Researcher: A histidine sits among the hydrophobic side chains of this site on the target, a PRD domain-containing protein from Vagococcus acidifermentans.

Target: MISNERRGIVDVHTQKAEILTNSPDREALEKTMSFIDGLLSEKDIKPTPVQYVVMMNHVNEMIKRSITQDRLPEFDLEMFADVSEESLGMAMQVVECIGKLSEEEGYLLSIHFETAKNN

Starting nanobody: QVQLVESGGGLVQTGDSLRLSCAASGRLASALDMGWFRQAPGKERELVAAIRFIGGSTYYADFAKGRFTISRDNAKNMLYLRMSSLKPEDTAVYYCAAVPPDLPPQYWDELAYWGQGTQVTVSS

This is the structural model for those sequences.
Amino acid sequence: MISNERRGIVDVHTQKAEILTNSPDREALEKTMSFIDGLLSEKDIKPTPVQYVVMMNHVNEMIKRSITQDRLPEFDLEMFADVSEESLGMAMQVVECIGKLSEEEGYLLSIHFETAKNN
Amino acid sequence: QVQLVESGGGLVQTGDSLRLSCAASGRLASALDMGWFRQAPGKERELVAAIRFIGGSTYYADFAKGRFTISRDNAKNMLYLRMSSLKPEDTAVYYCAAVPPDLPPQYWDELAYWGQGTQVTVSS
Repeated sequence: MISNERRGIVDVHTQKAEILTNSPDREALEKTMSFIDGLLSEKDIKPTPVQYVVMMNHVNEMIKRSITQDRLPEFDLEMFADVSEESLGMAMQVVECIGKLSEEEGYLLSIHFETAKNN
Repeated sequence: QVQLVESGGGLVQTGDSLRLSCAASGRLASALDMGWFRQAPGKERELVAAIRFIGGSTYYADFAKGRFTISRDNAKNMLYLRMSSLKPEDTAVYYCAAVPPDLPPQYWDELAYWGQGTQVTVSS
């Protein structure tokens, strides 16, 4: 539920803890975020703390879909033509790391990498 | 990398309707969640409505339900807000916002791309 009650800065430390606590597979989430940390370091990409929390939340949603097999609907992949090959490549590696995900998951995740890359 | 340009604001009378438009351009513009915020003088900016890129689901603040309609045209990268039954308390600068997918609303102020805003003034 989206709420109009908040405009302030959210405590990212608390939010990370909540995502982990509520994850259906905390081990998979931790493993995947560790993998992402390596990719970010390798490419010298430095997300802000808030960008990192948002990415972590998105990865947790990917893990949920991997478990439930509620696949994303098809969408027009040409809408992602402006995403760099680097960001898409990183995202596809994460899709492979999680497993049991459709290609569309990589395109959505790539937005998060591209956003952080442009800091 | 994303540019947002609002238009369609102006001075209207109580009870009038108005449609705001937001043109999105630049890298990533085609694949973002989008929304409208407003800020009245002396008040904090508040979410009006949002629409998700995937699935097109919408959210409305309580004050907007039944009066405002958010929509988007992905082919043109346009976001719209149709406002009806306008009241003086709707007077504000209205901002278009765009964010990466799956961003919880509490983070929009920090991570959104923002337009410059369009003034809506509703006279009694």

Modeller: That is target His112, numbering each chain sequentially rather than by an antibody scheme. All structures and binding outcomes here are computed predictions, not measurements. Each nanobody mutant is compared with the reference, the best design so far.

Researcher: What about Gly26→Phe + Leu103→Phe? Gly26 in CDR1 has no steady contact, while Leu103 in CDR3 rests on target Val54.

Modeller: Predicted binding is about the same, so the reference stays. Phe26 finds no partner and Phe103 still meets Val54, suggesting the extra bulk adds little.

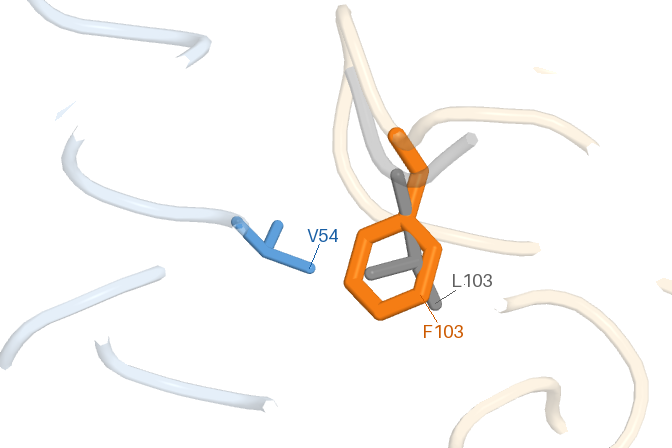
Leu103→Phe beside target Val54, with the old side chain gray, the new orange and target residues blue. Throughout, dashed lines are the polar contacts of just the one model drawn; some don't hold up in repeat predictions, and the text doesn't count them.

Researcher: And Leu111→Val in CDR3, where leucine touches target Val50, Gln51 and Val54?

Modeller: The modelled interaction hardly changes, and leucine stays. The shorter side chain loses Gln51 but reaches both target valines, which may suffice.

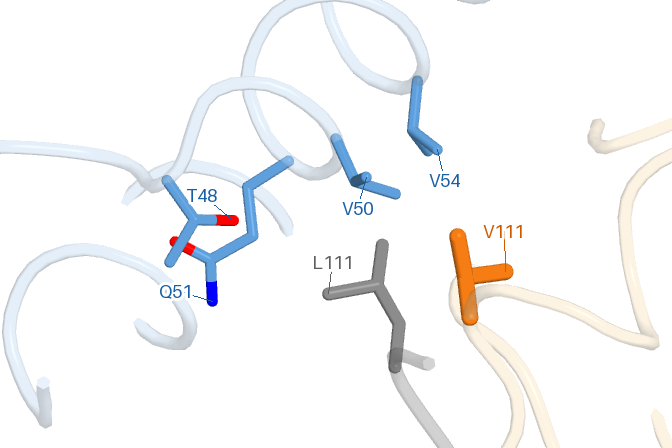
Leu111→Val near target Val50, Gln51 and Val54.

Researcher: Leu28→Arg + Tyr59→Leu + Tyr107→Thr? Leu28 in CDR1 contacts target Val83, Ile111 and Glu114, Tyr59 in CDR2 has no steady partner, and Tyr107 in CDR3 hydrogen-bonds to target Gln15.

Modeller: This mutant is predicted to bind worse, with no reliable placement. Arginine may suit that hydrophobic patch poorly, though the mutations cannot be separated.

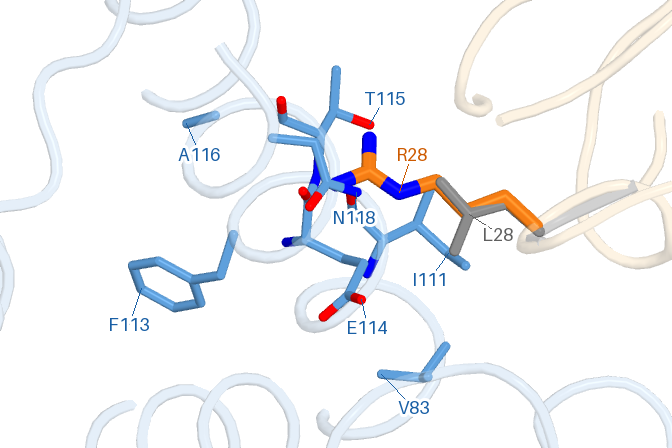
Leu28→Arg, overlaid on the earlier pose, near target Val83, Ile111 and Glu114.

Researcher: Arg52→Phe + Pro101→His + Glu110→Leu? Arg52 in CDR2 lacks steady contacts. In CDR3, Glu110 grazes target Val50, while Pro101 lies against target Leu108 and Ile111, its backbone hydrogen-bonding to His112.

Modeller: A large predicted loss, and the pose is uncertain. Replacing the rigid proline may disrupt the loop's fit.

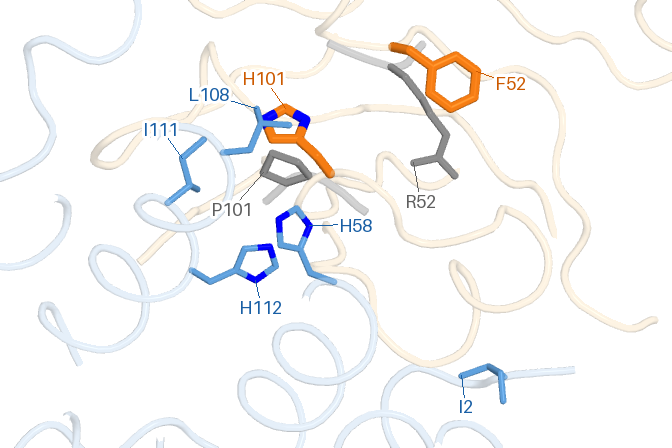
Pro101→His and Arg52→Phe with target Leu108, Ile111 and His112.

Researcher: Leu28→Phe + Asp102→Tyr + Asp109→Asn? Leu28 occupies the target's Val83 patch. In CDR3, Asp102 hydrogen-bonds to target Asn57 and His58, and Asp109 forms a salt bridge with target Arg7.

Modeller: This is predicted to bind better and becomes the reference. In a shifted pose, Phe28 touches target Val83 and Ile111, and Asn109 loses Arg7. Tyr102 keeps its backbone bond to Asn57, lies against target His58 and Glu61, and hydrogen-bonds to Arg65. A neutral ring plausibly suits Glu61 better than another acid.

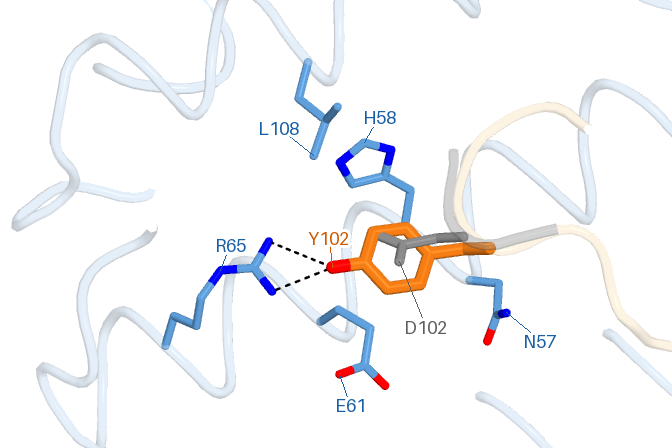
Asp102→Tyr among target Asn57, His58, Glu61 and Arg65.

Researcher: Phe28→Leu + Gln106→Ser + Tyr107→Phe? Phe28 has those hydrophobic contacts, Gln106 in CDR3 skims target Asp11 and Gln15, and Tyr107 now leans on target Val50.

Modeller: The modelled interaction gets weaker. Phe107 reaches target Gln15, Val50, Val53 and Val54, but Leu28 loses target Ile111 and CDR2 contacts rearrange, perhaps outweighing that.

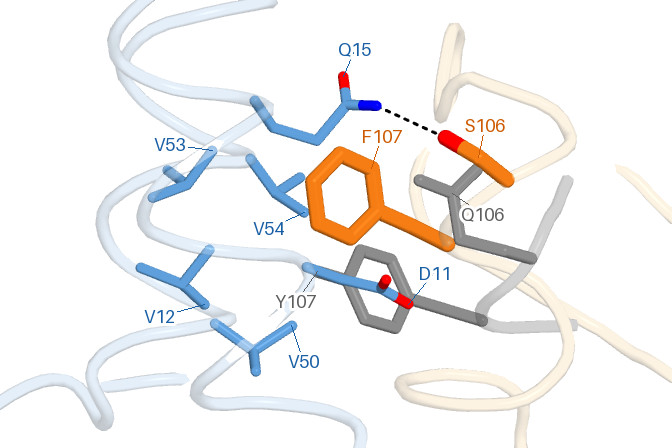
Tyr107→Phe and Gln106→Ser near target Gln15, Val50, Val53 and Val54.

Researcher: From those same contacts, what about Gln106→Asn + Tyr107→Leu?

Modeller: A predicted gain, and both carry forward. Asn106 grazes target Gln15, and Leu107 sits against Gln15 and Val50. Binder Glu110 and Leu111 gain contacts with target Val50 and Gln51, so the loop may settle more snugly.

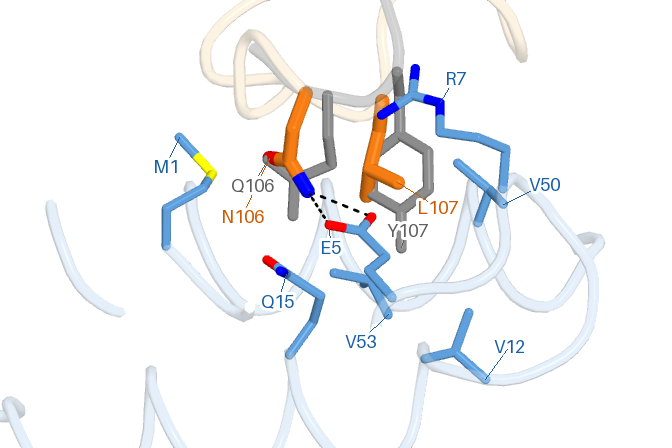
Tyr107→Leu and Gln106→Asn near target Gln15 and Val50.

Researcher: Phe53→Tyr + Pro101→Met + Tyr102→Thr? Phe53 in CDR2 touches target Phe75, Met79 and Leu108, while the other two hold the region around target His112 and His58.

Modeller: It is predicted to bind far more weakly, without a dependable pose. Several central contacts are probably disturbed together.

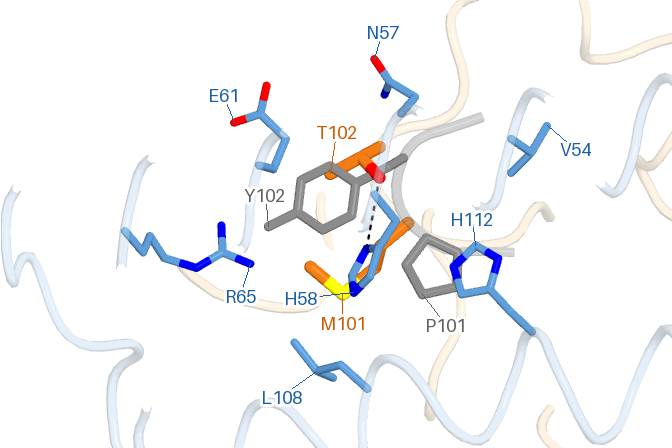
Tyr102→Thr and Pro101→Met with target His58, Arg65 and His112.

Researcher: Ser30→Trp + Ala31→Thr + Leu111→Val? In CDR1, Ser30 brushes target Met79 and Ala31 meets target Phe80. Leu111 covers target Val50 and Gln51.

Modeller: A predicted loss. Trp30 reaches Met79 and Phe80, Thr31 disengages, and Val111 moves to target Val54. Binder Phe53 and Pro101 both leave target Leu108, possibly because tryptophan's bulk shifts the pose.

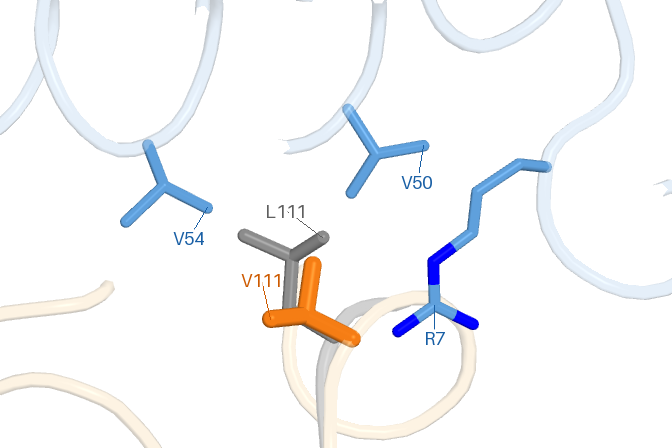
Leu111→Val near target Val50 and Val54, with the old binder overlaid on the new pose.

Researcher: Pro100→Leu alone? This CDR3 proline only just reaches target His112.

Modeller: That mutant is predicted to bind more weakly. Leu100 contacts target His112 and Thr115, while binder Glu110 loses target Val50. The contacts do not clearly explain the result.

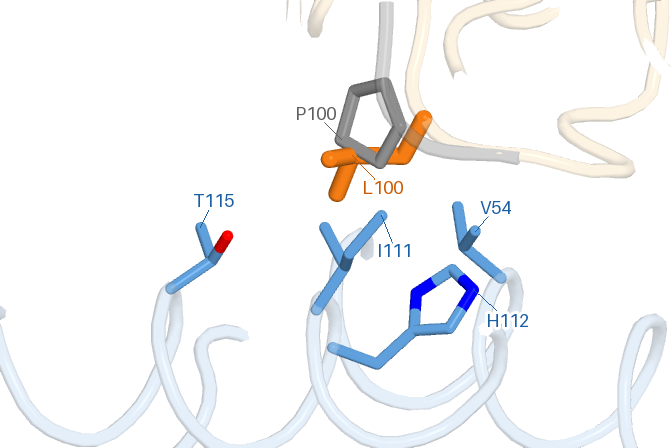
Pro100→Leu beside target His112 and Thr115.

Researcher: And Ser30→Gly, where serine brushes target Met79?

Modeller: The modelled interaction gets stronger, so Gly30 joins the reference. Contacts are unchanged and offer no explanation, though glycine's backbone freedom might help.

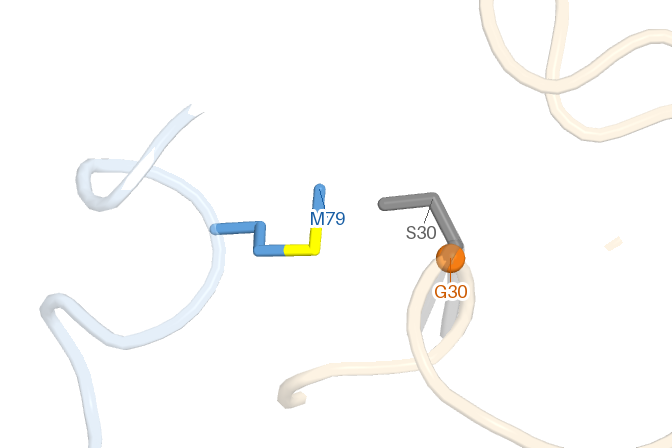
Ser30→Gly beside target Met79.

Researcher: Phe53→Ile + Pro100→Leu + Leu107→Arg? Phe53 spans target Phe75, Met79 and Leu108, Pro100 skims target Val54 and His112, and Leu107 meets target Gln15 and Val50.

Modeller: This one is predicted to bind far worse. Arg107 bonds to target Gln15 and Glu18, and Leu100 adds packing, but Ile53 retains only Met79 and binder Pro101 loses its His112 bond. The new salt bridge apparently cannot compensate.

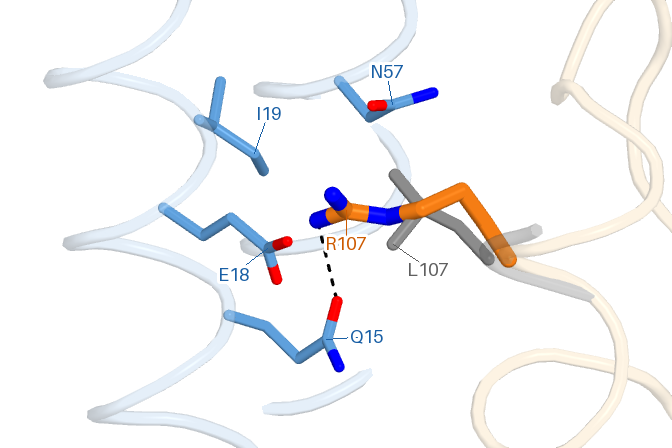
Leu107→Arg near target Gln15 and Glu18, with the old binder overlaid on the new pose.

Researcher: Phe28→Leu + Tyr102→Asp + Glu110→Pro? On the target, the old residues respectively touch Val83 and Ile111, the His58 region, and Val50.

Modeller: The modelled interaction gets much weaker. Asp102 pairs with target Arg65 but lies against acidic Glu61, and Pro110 keeps Val50. Leu28 loses target Ile111, and binder Arg27 loses its salt bridge to target Glu114. Removing both rings probably contributes.

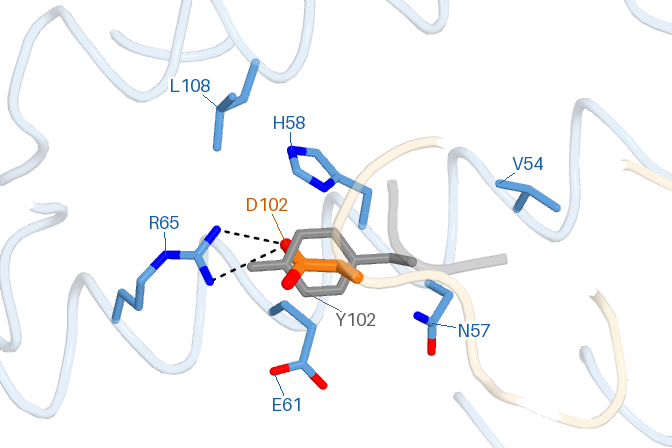
Tyr102→Asp among target His58, Glu61 and Arg65.

Researcher: Gly30→Leu + Leu103→Ile + Leu111→Ile? Gly30 grazes target Met79, Leu103 touches target Val54, and Leu111 covers target Val50 and Gln51.

Modeller: The predicted loss is large. Leu30 presses on Met79, Ile103 keeps Val54, and binder Ile111 trades Val50 for Val54. Hydrogen bonds to target His112 and Gln15 disappear, perhaps because added bulk or branching distorts the loops.

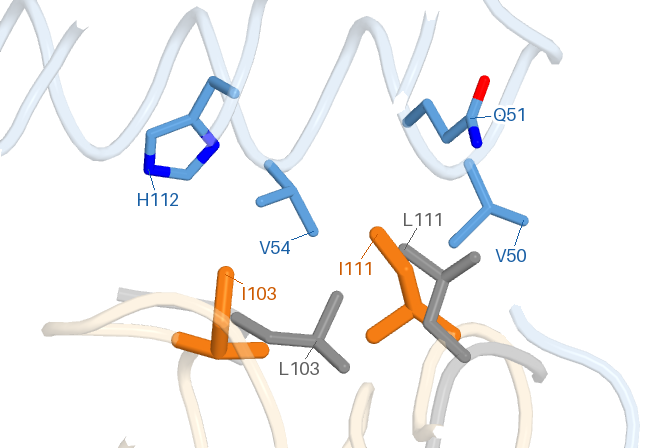
Leu111→Ile and Leu103→Ile near target Val50, Gln51 and Val54.

Researcher: Pro100→Leu + Tyr102→Asp + Asn106→Leu? Pro100 skims target Val54 and His112, Tyr102 bonds to target Asn57 and Arg65, and Asn106 now hydrogen-bonds to target Gln15.

Modeller: It is predicted to bind much more weakly. Leu100 meets target Ile111 and His112, while binder Pro101 loses its hold on both. Leu106 cannot replace the side-chain hydrogen bond, and Asp102 probably repels target Glu61 despite pairing with Arg65.

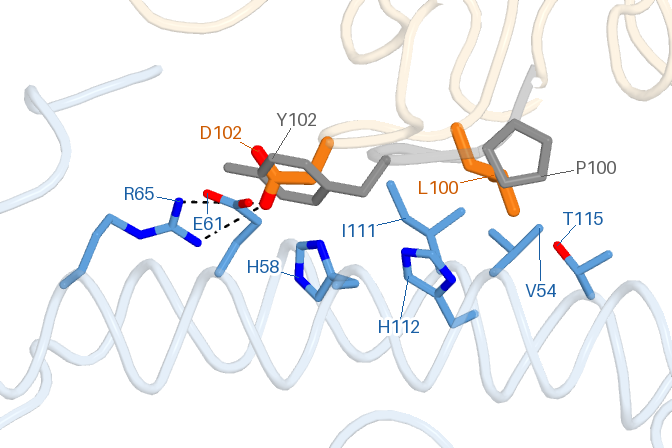
Tyr102→Asp and Pro100→Leu with target Glu61, Arg65 and His112.

Researcher: Pro100→Leu + Leu103→Gln + Pro105→Leu? Pro100 has those same light contacts, Leu103 rests on target Val54, and Pro105 in CDR3 has no steady partner.

Modeller: This mutant is predicted to bind more tightly and becomes the reference. Leu100 touches target Val54, His112 and Thr115, Gln103 keeps Val54, and Leu105 stays free. Binder Pro101 gains packing against target His58 and His112. Since Pro100→Leu alone is a predicted loss in an earlier background, its companions may reshape the loop to accommodate it.

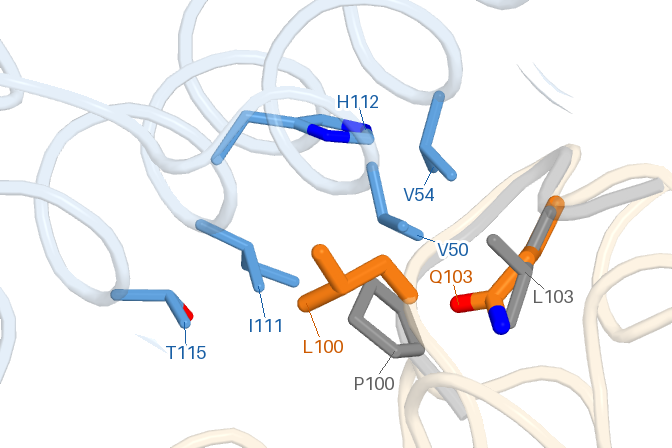
Pro100→Leu and Leu103→Gln near target Val54, His112 and Thr115.

Researcher: Which design is best overall?

Modeller: That one, predicted to bind far better than the start. It carries Leu28→Phe + Ser30→Gly + Pro100→Leu + Asp102→Tyr + Leu103→Gln + Pro105→Leu + Gln106→Asn + Tyr107→Leu + Asp109→Asn.

Final nanobody: QVQLVESGGGLVQTGDSLRLSCAASGRFAGALDMGWFRQAPGKERELVAAIRFIGGSTYYADFAKGRFTISRDNAKNMLYLRMSSLKPEDTAVYYCAAVLPYQPLNLWNELAYWGQGTQVTVSS

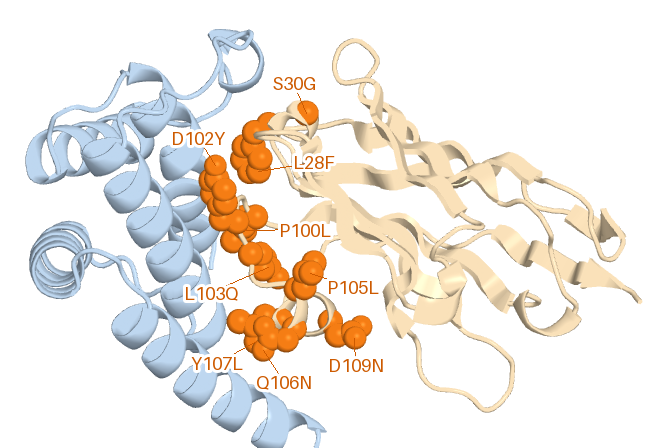
The final complex, target pale blue and binder pale orange, with side chains that differ from the start as orange spheres.

Researcher: What does this target want from a binder?

Modeller: The predictions favor hydrophobic coverage supported by well-placed polar bonds, although most evidence comes from combined mutations. Binder Phe28 covers target Ile111, while Phe53 and Ile54 cover target Phe75 and Leu108. In CDR3, rigid Pro101 holds target His112, and aromatic Tyr102 spans target His58, Glu61 and Arg65. Around them, basic Arg27 pairs with target Glu114, polar Asn106 bonds to target Gln15, and aliphatic Leu111 meets target Val50.

They also favor glycine at binder position 30, and leucine at 100 only alongside Gln103 and Leu105. They argue against combinations that put bulk at 30, return an acid to 102, or replace Phe53 or Pro101, even when new contacts appear elsewhere.